# Side-chain changes in an antibody Fv designed against ribosomal protein uL23

The binder covered a largely hydrophobic surface of the large ribosomal subunit protein uL23 from Vibrio vulnificus. Helices, strands and loops all contributed to this patch, which was bordered by acidic residues and included a stretch near the C-terminus.

Target sequence: MITQERLLKVLRAPHISEKATMAAEKANTIVFKVAKDATKKEIKAAVEQLFEVEVKSVNTLITKGKTKRQGLRQGRRSDVKKAYVTLKEGQDLDFVGGAE

Starting antibody Fv: VH: EVQLVESGGGLVQPGGSLRLSCAASGFIFSVTTMNWVRQAPGKGLEWVGEINNEFNSYTTHYAESVKGRFTISRDDSKNSLYLQMNSLKTEDTAVYYCARGKINLFGYFSVKSKDYPWGQGTTVTVSS VL: DIVMTQTPLSLSVTPGQPASISCKSSQSLVNSYGYNRLNWVLQKPGQSPQRLIYEASNRASGVPDRFSGSGSGTDFTLKISRVEAEDVGVYYCMQDLSGYTFGQGTKLEIK

Folding the sequences together gives this model.
């Protein structure tokens, strides 16, 4: 069983970009940043239970963090895992965005 | 099954105070925005205020008619919503409804019909 | 505060005939992503309110397709293509862009 606490930790933040906005409008697909260890099953459960919608499919990808150099030390940004969550027909989420 | 049950209504004199409660079940209370709506006898619906969820810092907003007199709070561990009403006036006489609002999380929200279930209401009468 | 104005305030309709209710807001209800933050709500006699339409034109779950919403910005319309006896009640438009604000209500009766 996936707990409410775990479901809330699976989703991190919306991925807000022009590309993500177009996916929401054209394919009923929402993009989230998700926990790196989150499975497709957990992501589907989180979106379905937290937002009370039905999910058609989940696709994930990991964008590797870029390497940065600071003096003699090498730093690296964290990898970002994204989920492309497609809702079933007749299911909607409205995007609030950064501006009201 | 979503259920919202209001309680705490009664008769109170002008200038008095009263605290309403709403017990919620059948949904994940902690991610929802919650609302109070009232209806004076023979009148239309009037929004009283809202309280957002933990992930939006429990921000509150109030109708001008009640601002400064009413305070909305919630206890997510008890699935409960509260309305503290102070300095009551005769025009506050109404049936008070608890209403589930939108699920607002991570820049998205759901506004489908089950986001706005309403309770049966509790009656507040402000009279001398 | 956003003021919502409904017309008419009362409507008497023969069963099977269409009905139309207008709602005007004091300011645009379009949010930054182009969504109209306008709802239609029905309160049947002795019942709690229920939502019919969200985002100006989308039917809520379980709402018959004889109900349709239209409009954008400040002018919105609810249409019932064929009024049935069960449609009796008070119809409210409601904005949810900034808090909630209800129109005055339109009482629908059957002749």
């Amino acid at each position: 069983m996936i707990t409410q606490e775990r479901l809330l930790k699976v989703l991190r933040a919306p991925h807000i970009s022009e590309k993500a906005t177009m996916a929401a409008e054209k394919a009923n697909t929402i993009v989230f940043k998700v926990a790196k260890d989150a499975t497709k099953k957990e992501i589907k459960a989180a979106v379905e239970q937290l937002f009370e919608v039905e999910v058609k499919s989940v696709n994930t990808l990991i964008t590797k963090g870029k390497t940065k150099r600071q003096g003699l030390r090498q730093g690296r940004r964290s990898d970002v895992k994204k989920a492309y969550v497609t809702l079933k027909e007749g299911q909607d989420l409205d995007f609030v965005g950064g501006a009201e | 099954e979503v259920q919202l049950v209001e309680s705490g209504g009664g008769l109170v004199q002008p200038g008095g105070s009263l605290r309403l409660s709403c017990a919620a079940s059948g949904f994940i209370f902690s991610v929802t925005t919650m609302n109070w709506v009232r209806q004076a006898p023979g009148k239309g619906l009037e929004w009283v205020g809202e309280i957002n969820n933990e992930f939006n810092s429990y921000t509150t907003h109030y109708a001008e008619s009640v601002k400064g007199r009413f305070t909305i709070s919630r206890d997510d561990s008890k699935n409960s919503l509260y309305l503290q009403m102070n300095s009551l006036k005769t025009e506050d006489t109404a049936v008070y409804y608890c209403a589930r609002g939108k699920i607002n999380l991570f820049g998205y929200f759901s506004v489908k019909s089950k986001d706005y279930p309403w309770g049966q209401g509790t009656t507040v009468t402000v009279s001398s | 505060d956003i003021v919502m104005t409904q017309t008419p305030l009362s409507l008497s309709v023969t069963p099977g005939q269409p009905a139309s209710i207008s709602c005007k807001s004091s300011q645009s209800l379009v949010n930054s992503y182009g969504y109209n933050r306008l709802n239609w709500v029905l309160q049947k006699p002795g019942q709690s309110p229920q939502r019919l339409i969200y985002e100006a034109s989308n039917r809520a779950s379980g709402v018959p397709d004889r109900f349709s919403g239209s409009g954008s910005g400040t002018d919105f319309t609810l249409k019932i293509s064929r009024v049935e006896a069960e449609d009796v009640g008070v119809y409210y438009c409601m904005q949810d862009l900034s808090g909630y604000t209800f129109g005055q209500g339109t009482k629908l009766e059957i002749k």

All structures and binding outcomes described here were computed rather than measured. Binder residues carry H: or L: for the heavy or light chain, and target residues have no prefix. Numbering is sequential along each chain and follows no antibody scheme.

In the starting model, CDR-H3 supplied most of the interface. H:Ile103 and H:Leu105 lay against Leu50 and Phe51, H:Phe106 covered the loop from Leu11 to Pro14, and H:Tyr108 sat among Pro14, Ile30, Phe51, Leu93 and Phe95. H:Gly107 and H:Phe109 formed main-chain hydrogen bonds with Val96 and Asp94, respectively, while H:Arg100 made a salt bridge with Glu52.

## Trial 1. H:Tyr108Leu and H:Lys112Pro

Together, H:Tyr108Leu and H:Lys112Pro made for a better predicted binder than the starting design. The leucine kept Pro14, Phe51 and Phe95, gave up Ile30 and Leu93, and reached Phe32. Further along CDR-H3, the lysine had only grazed Gly90 to Asp92, and the proline only grazed Glu52. Leucine may have suited the nonpolar hollow, and proline may have stiffened the loop, but their effects were not separated. Both were carried forward.

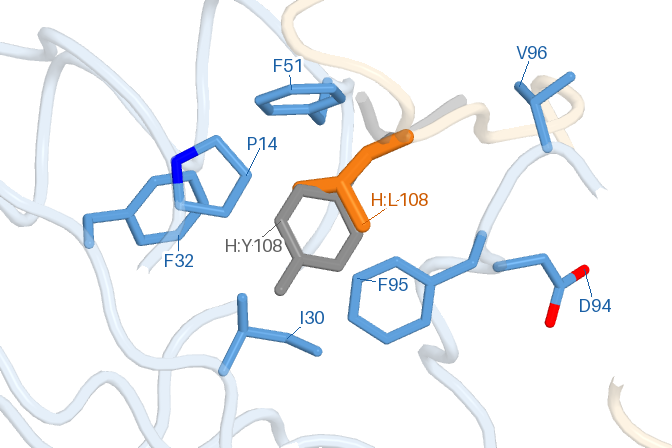
H:Tyr108Leu near Pro14, Phe32, Phe51 and Phe95, with the old side chain gray, the new one orange and target residues blue. In every panel, a dashed line is a polar contact in that particular model; the text follows the consensus of the predictions, so the two can differ.

## Trial 2. H:Leu108Phe, H:Ser110Phe and L:Tyr33Ile

Combining H:Leu108Phe, H:Ser110Phe and L:Tyr33Ile seemed to hurt predicted binding. H:Ser110 had hydrogen-bonded to the Phe51 backbone. Its replacement lay against Pro14, Phe51 and Phe95, while H:Phe108 left Phe32 and Phe51 for Ile16, Gly97 and Gly98. In CDR-L1, L:Ile33 lost Phe95. The binder moved and the H:Gly107 bond to Val96 broke, perhaps because the new rings competed for one hollow.

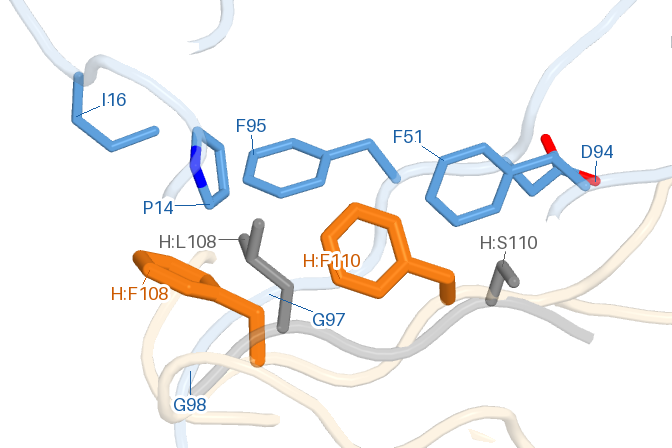
H:Leu108Phe and H:Ser110Phe near Pro14, Ile16, Phe51 and Phe95, with the old binder overlaid on the new pose.

## Trial 3. H:Leu105Val and H:Leu108Phe

Compared with the running best, the variant with H:Leu105Val and H:Leu108Phe ranked about equally for predicted binding. The shorter valine kept Phe51 but lost Leu50. The phenylalanine retained the partners of H:Leu108 and added Ile30 and Leu93. A ring could evidently fit here, although the pair offered no net benefit and was not kept.

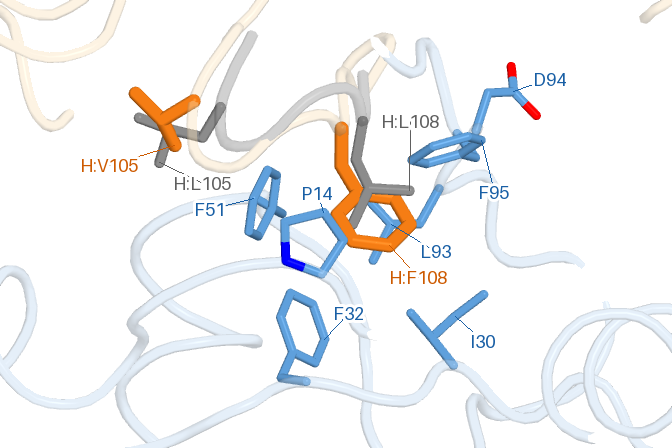
H:Leu108Phe and H:Leu105Val with Pro14, Ile30, Phe32, Phe51 and Phe95.

## Trial 4. H:Val31Met, H:Leu108Phe and L:Glu55His

With H:Val31Met, H:Leu108Phe and L:Glu55His, the prediction was far worse than for the running best. H:Val31 in CDR-H1 had lightly touched Leu8 and Leu50, and L:Glu55 in CDR-L2 had sat near the like charges of Asp92 and Asp94. The variant could not be placed reliably on the target, so no new contacts explained the decline.

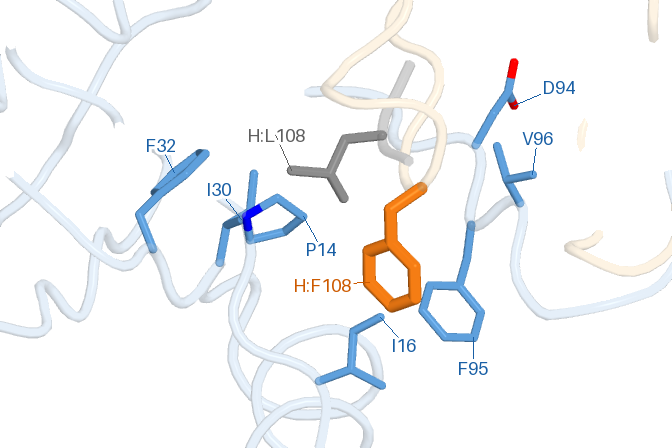
H:Leu108Phe with Pro14, Ile16, Ile30, Phe32 and Phe95.

## Trial 5. H:Ser30Ile and L:Tyr33Asn

The computed verdict on H:Ser30Ile with L:Tyr33Asn was detrimental. In CDR-H1, a serine that had skimmed Gln4 became an isoleucine resting on Leu8. L:Tyr33 had covered Phe95 to Gly97, whereas the asparagine kept Phe95 and hydrogen-bonded to the Leu93 backbone. The binder shifted, drawing H:Leu108 away from Phe32 and Phe51 and breaking the H:Gly107 bond to Val96. These central losses may have outweighed the peripheral gains.

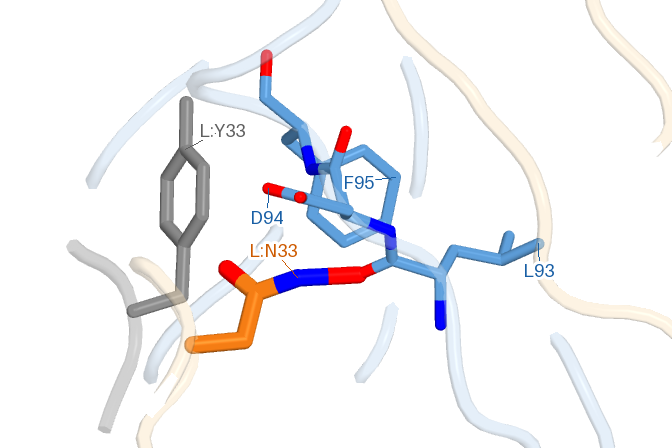
L:Tyr33Asn beside Leu93, Asp94 and Phe95, with the old binder overlaid on the new pose.

## Trial 6. H:Ile103Val and H:Pro112Tyr

After H:Ile103Val and H:Pro112Tyr, the modelled grip on the target was looser than before. The valine held Leu50 and Phe51 but no longer reached Glu52, which the new tyrosine contacted instead. The main-chain bonds to Val96 and Asp94 disappeared, as did the contact between H:Leu108 and Phe51. Disturbed backbone pairing was therefore a plausible cause.

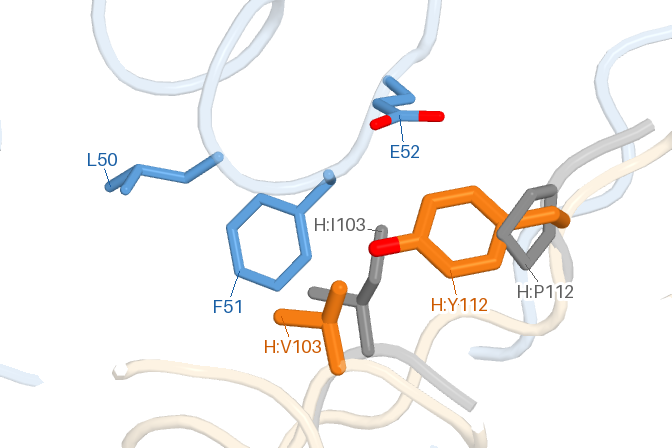
H:Ile103Val and H:Pro112Tyr beside Leu50, Phe51 and Glu52.

## Trial 7. H:Ile103Asn and H:Leu108Tyr

In the prediction, H:Ile103Asn and H:Leu108Tyr probably made for a worse binder. The asparagine exchanged nonpolar packing for hydrogen bonds to Glu52 and the Leu50 backbone. The tyrosine added Ile16, Ile30 and Leu93 to the leucine's partners, but the binder moved and H:Ile28 lost Gln49 and Leu50. The new bonds may not have repaid the cost of removing polar groups from water.

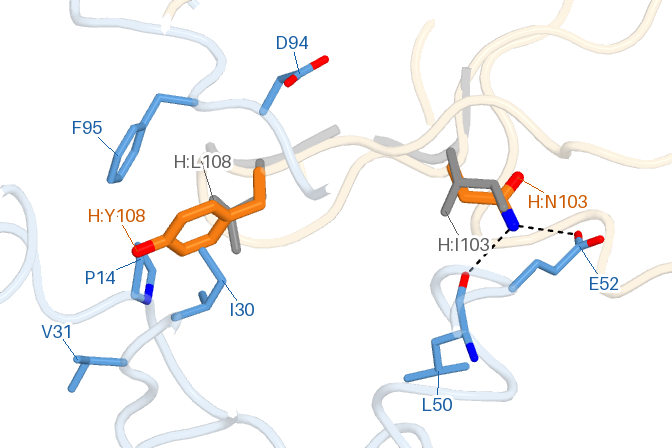
H:Leu108Tyr and H:Ile103Asn with Pro14, Ile30, Leu50, Glu52 and Phe95.

## Trial 8. H:Phe106Leu and L:Ser98Asn

The pairing of H:Phe106Leu with L:Ser98Asn appeared to harm predicted binding. The phenylalanine had spanned Leu11, Arg12 and Pro14, while the leucine settled against Pro14, Ile30 and Phe32 in an altered pose lacking the H:Gly107 bond to Val96. Neither L:Ser98 nor L:Asn98, in CDR-L3, touched the target consistently. Loss of the broad ring was the likelier cause, though it was not tested alone.

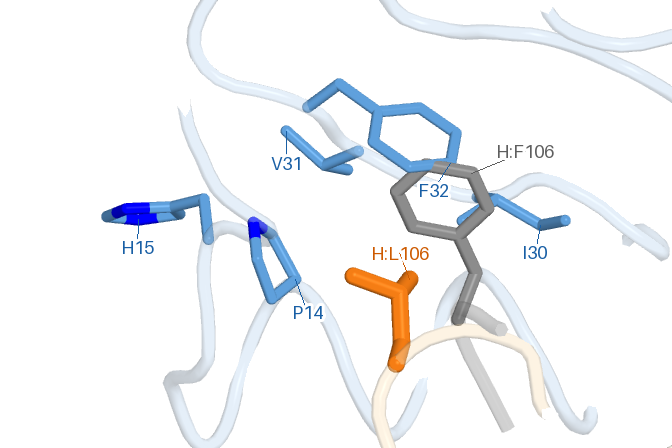
H:Phe106Leu near Pro14, Ile30 and Phe32, with the old binder overlaid on the new pose.

## Trial 9. H:Lys102Glu, H:Leu105Pro and H:Leu108Tyr

The variant with H:Lys102Glu, H:Leu105Pro and H:Leu108Tyr ranked roughly level with the running best for predicted binding. The glutamate brushed Val96, where the lysine had had no stable partner, and the proline kept Phe51 but lost Leu50. As the binder repositioned, H:Tyr108 gave up the hollow for a main-chain bond with Ala99. New packing elsewhere, including H:Ile28 on Leu7 and H:Val31 on Leu50, may have compensated. The changes were not kept.

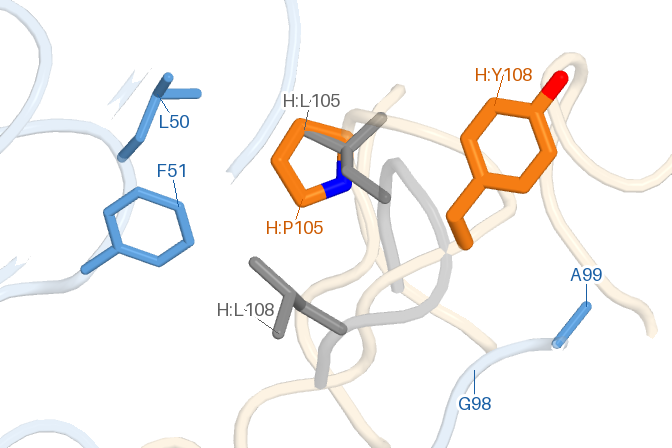
H:Leu108Tyr and H:Leu105Pro with Leu50, Phe51, Gly98 and Ala99, with the old binder overlaid on the new pose.

## Trial 10. H:Leu108Ile and L:Tyr33Ile

With H:Leu108Ile and L:Tyr33Ile, the prediction was about equivalent to that for the running best. H:Ile108 lost Pro14 but kept Phe32, Phe51 and Phe95. L:Ile33 stayed on Phe95 and Val96 and traded Gly97 for Asp94. Both replacements preserved nonpolar packing, which may explain why they were tolerated. The running best stayed as it was.

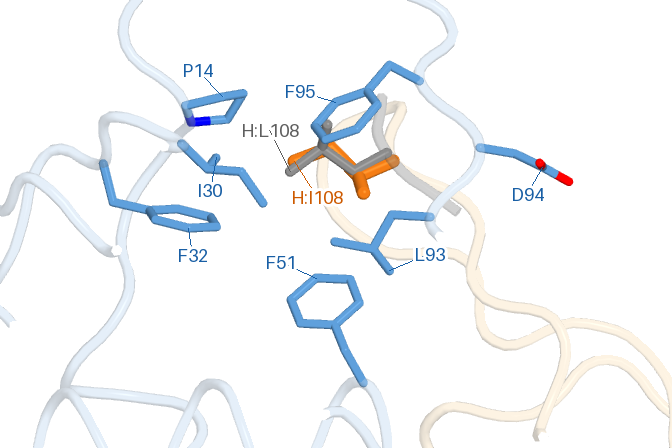
H:Leu108Ile among Pro14, Phe32, Phe51 and Phe95.

## Trial 11. H:Thr32Val, H:Phe109Ile and L:Tyr33Asn

The combination of H:Thr32Val, H:Phe109Ile and L:Tyr33Asn was computed to be slightly beneficial. H:Val32, like the threonine before it, made no lasting target contact. H:Ile109 packed only against Val96 but preserved the main-chain bond to Asp94. L:Asn33 lay against Asp94 and hydrogen-bonded to Asp92 and the Leu93 backbone. Nearby, L:Asn31 bonded to Asp92 and L:Ser32 to Asp94, while H:Lys114 gained a salt bridge with Glu54.

Small hydrogen-bond donors plausibly suited this acidic edge. However, L:Tyr33Asn had also been part of the setback in trial 5, so any benefit appeared to depend on context. All three changes were carried forward.

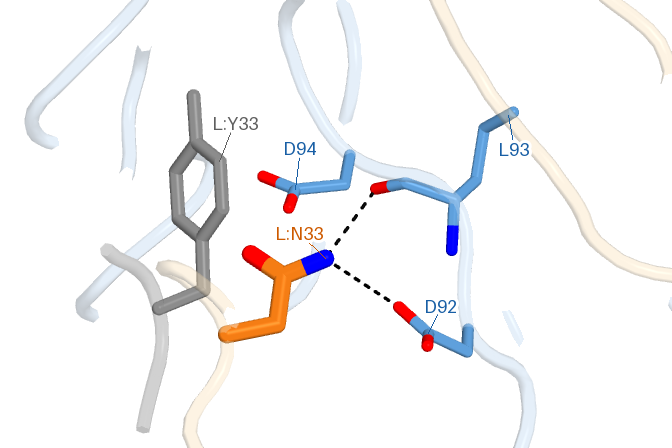
L:Tyr33Asn beside Asp92, Leu93 and Asp94, with the old binder overlaid on the new pose.

## Trial 12. H:Ile103Asn, H:Gly107Ser and L:Asn31Asp

After H:Ile103Asn, H:Gly107Ser and L:Asn31Asp, the modelled grip was about as tight as before. H:Asn103 replaced packing with a hydrogen bond to the Leu50 backbone, H:Ser107 lost the glycine's bond to Val96, and L:Asp31 disengaged from Asp92 and Asp94, possibly through charge repulsion. In the shifted pose, H:Leu108 took over the Val96 bond but left Pro14, Phe32 and Phe51. The contacts did not explain why these losses cost so little, and the changes were not retained.

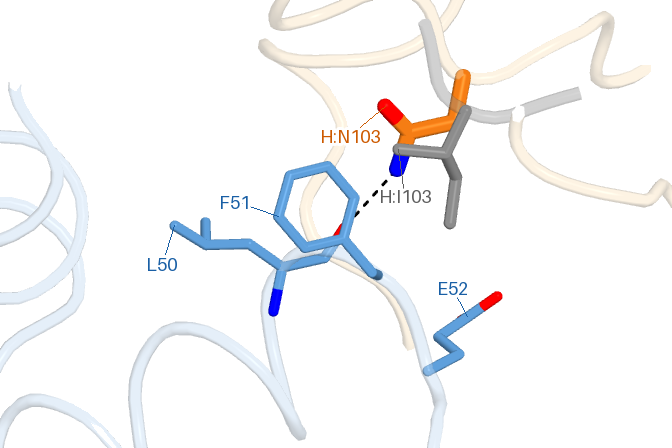
H:Ile103Asn beside Leu50, Phe51 and Glu52.

## Trial 13. H:Ser30Ile and L:Tyr35Lys

H:Ser30Ile and L:Tyr35Lys made for a slightly better predicted binder. The serine had lacked a steady partner, whereas the isoleucine reached Gln4 and Leu8 on the N-terminal helix, this time without the shift seen in trial 5. In CDR-L1, L:Tyr35 had rested on Asp92, which the lysine only grazed, forming no salt bridge. H:Ser110 gained a bond to the Asp92 backbone, while L:Asn33 lost its bond to that residue. Added helix packing or a more favorable charge near the acidic edge could have contributed. Both changes were carried forward.

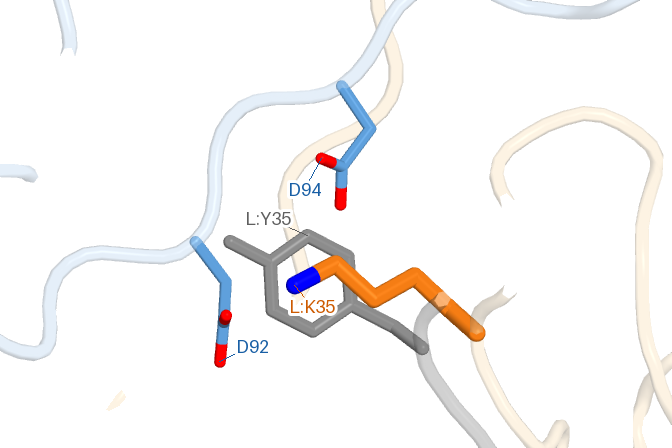
L:Tyr35Lys near Asp92 and Asp94, with the old binder overlaid on the new pose.

## Trial 14. H:Arg100Asp and H:Ser110Met

Introducing H:Arg100Asp and H:Ser110Met seemed to hurt predicted binding severely. The aspartate abolished the salt bridge with Glu52 and found no stable partner. The methionine lay against Phe51, Val53 and Leu93 but gave up the serine's hydrogen bonds to the Phe51 and Asp92 backbones. Extra packing apparently could not replace these polar anchors, although the share of each change remained unknown.

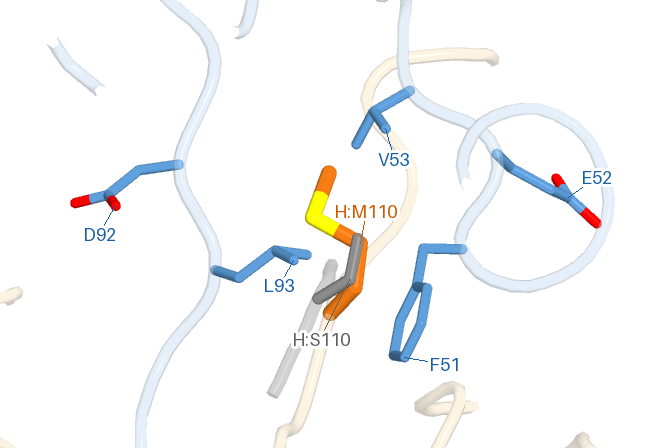
H:Ser110Met among Phe51, Val53, Asp92 and Leu93.

## Trial 15. H:Leu108Tyr and H:Ile109Phe

Against the running best, the variant with H:Leu108Tyr and H:Ile109Phe ranked far lower for predicted binding. Both changes restored starting residues, yet the starting arrangement did not return. H:Tyr108 kept only Pro14 from the hollow and bonded to the Val96 backbone in place of H:Gly107. H:Phe109 turned onto Pro14, Ile30, Phe32 and Phe95, and its main-chain bond to Asp94 passed to H:Ser110. The loop thus appeared to have slipped by one residue, which may explain the decline.

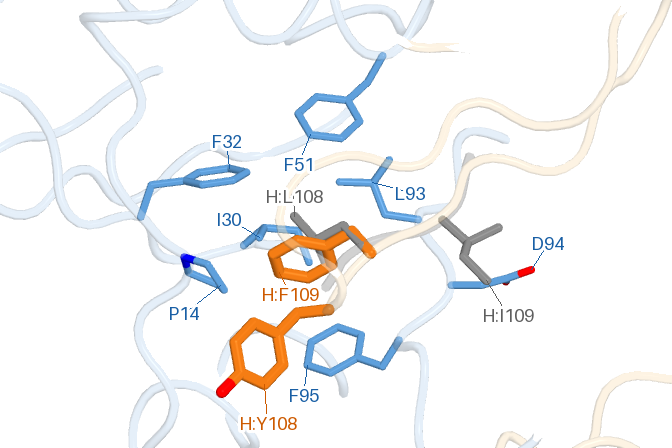
H:Leu108Tyr and H:Ile109Phe with Pro14, Ile30, Phe32, Asp94 and Phe95.

## The final design

The design from trial 13 was the best overall. It carried H:Ser30Ile, H:Thr32Val, H:Tyr108Leu, H:Phe109Ile, H:Lys112Pro, L:Tyr33Asn and L:Tyr35Lys. Its predicted binding was far better than that of the starting design, and its interface was modelled with moderate confidence.

Final sequence: VH: EVQLVESGGGLVQPGGSLRLSCAASGFIFIVVTMNWVRQAPGKGLEWVGEINNEFNSYTTHYAESVKGRFTISRDDSKNSLYLQMNSLKTEDTAVYYCARGKINLFGLISVPSKDYPWGQGTTVTVSS VL: DIVMTQTPLSLSVTPGQPASISCKSSQSLVNSNGKNRLNWVLQKPGQSPQRLIYEASNRASGVPDRFSGSGSGTDFTLKISRVEAEDVGVYYCMQDLSGYTFGQGTKLEIK

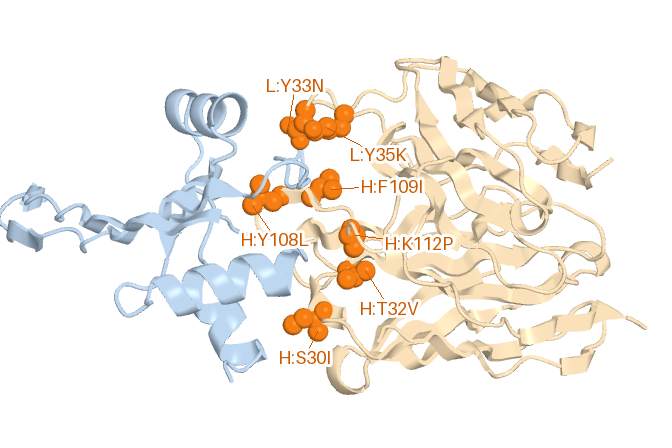
The whole final complex, with the target pale blue, the binder pale orange and side chains that differ from the start shown as orange spheres.

## What the target wanted from a binder

Because changes always came in groups, preferences at single positions remained inferences. The predictions favored a hydrophobic CDR-H3, with H:Ile103 and H:Leu105 against Leu50 and Phe51, an aromatic H:Phe106 over Leu11, Arg12 and Pro14, and a medium-sized aliphatic H:Leu108 among Pro14, Phe32, Phe51 and Phe95. Replacements for H:Ile103, H:Leu105 and H:Leu108 were sometimes tolerated, but a ring in place of H:Leu108 never accompanied an improvement.

Around this core, the favored designs kept a positive H:Arg100 opposite Glu52, a small hydrogen-bonding H:Ser110, and main-chain bonds from H:Gly107 and H:Ile109 to Val96 and Asp94. Slight, context-dependent gains accompanied a nonpolar H:Ile30 on the N-terminal helix and polar or basic CDR-L1 residues near Asp92 and Asp94. The predictions argued against bulky replacements for H:Ser110, charge reversal at H:Arg100 and removal of the H:Phe106 ring. Combinations that displaced the binder were at best neutral, even when they added contacts.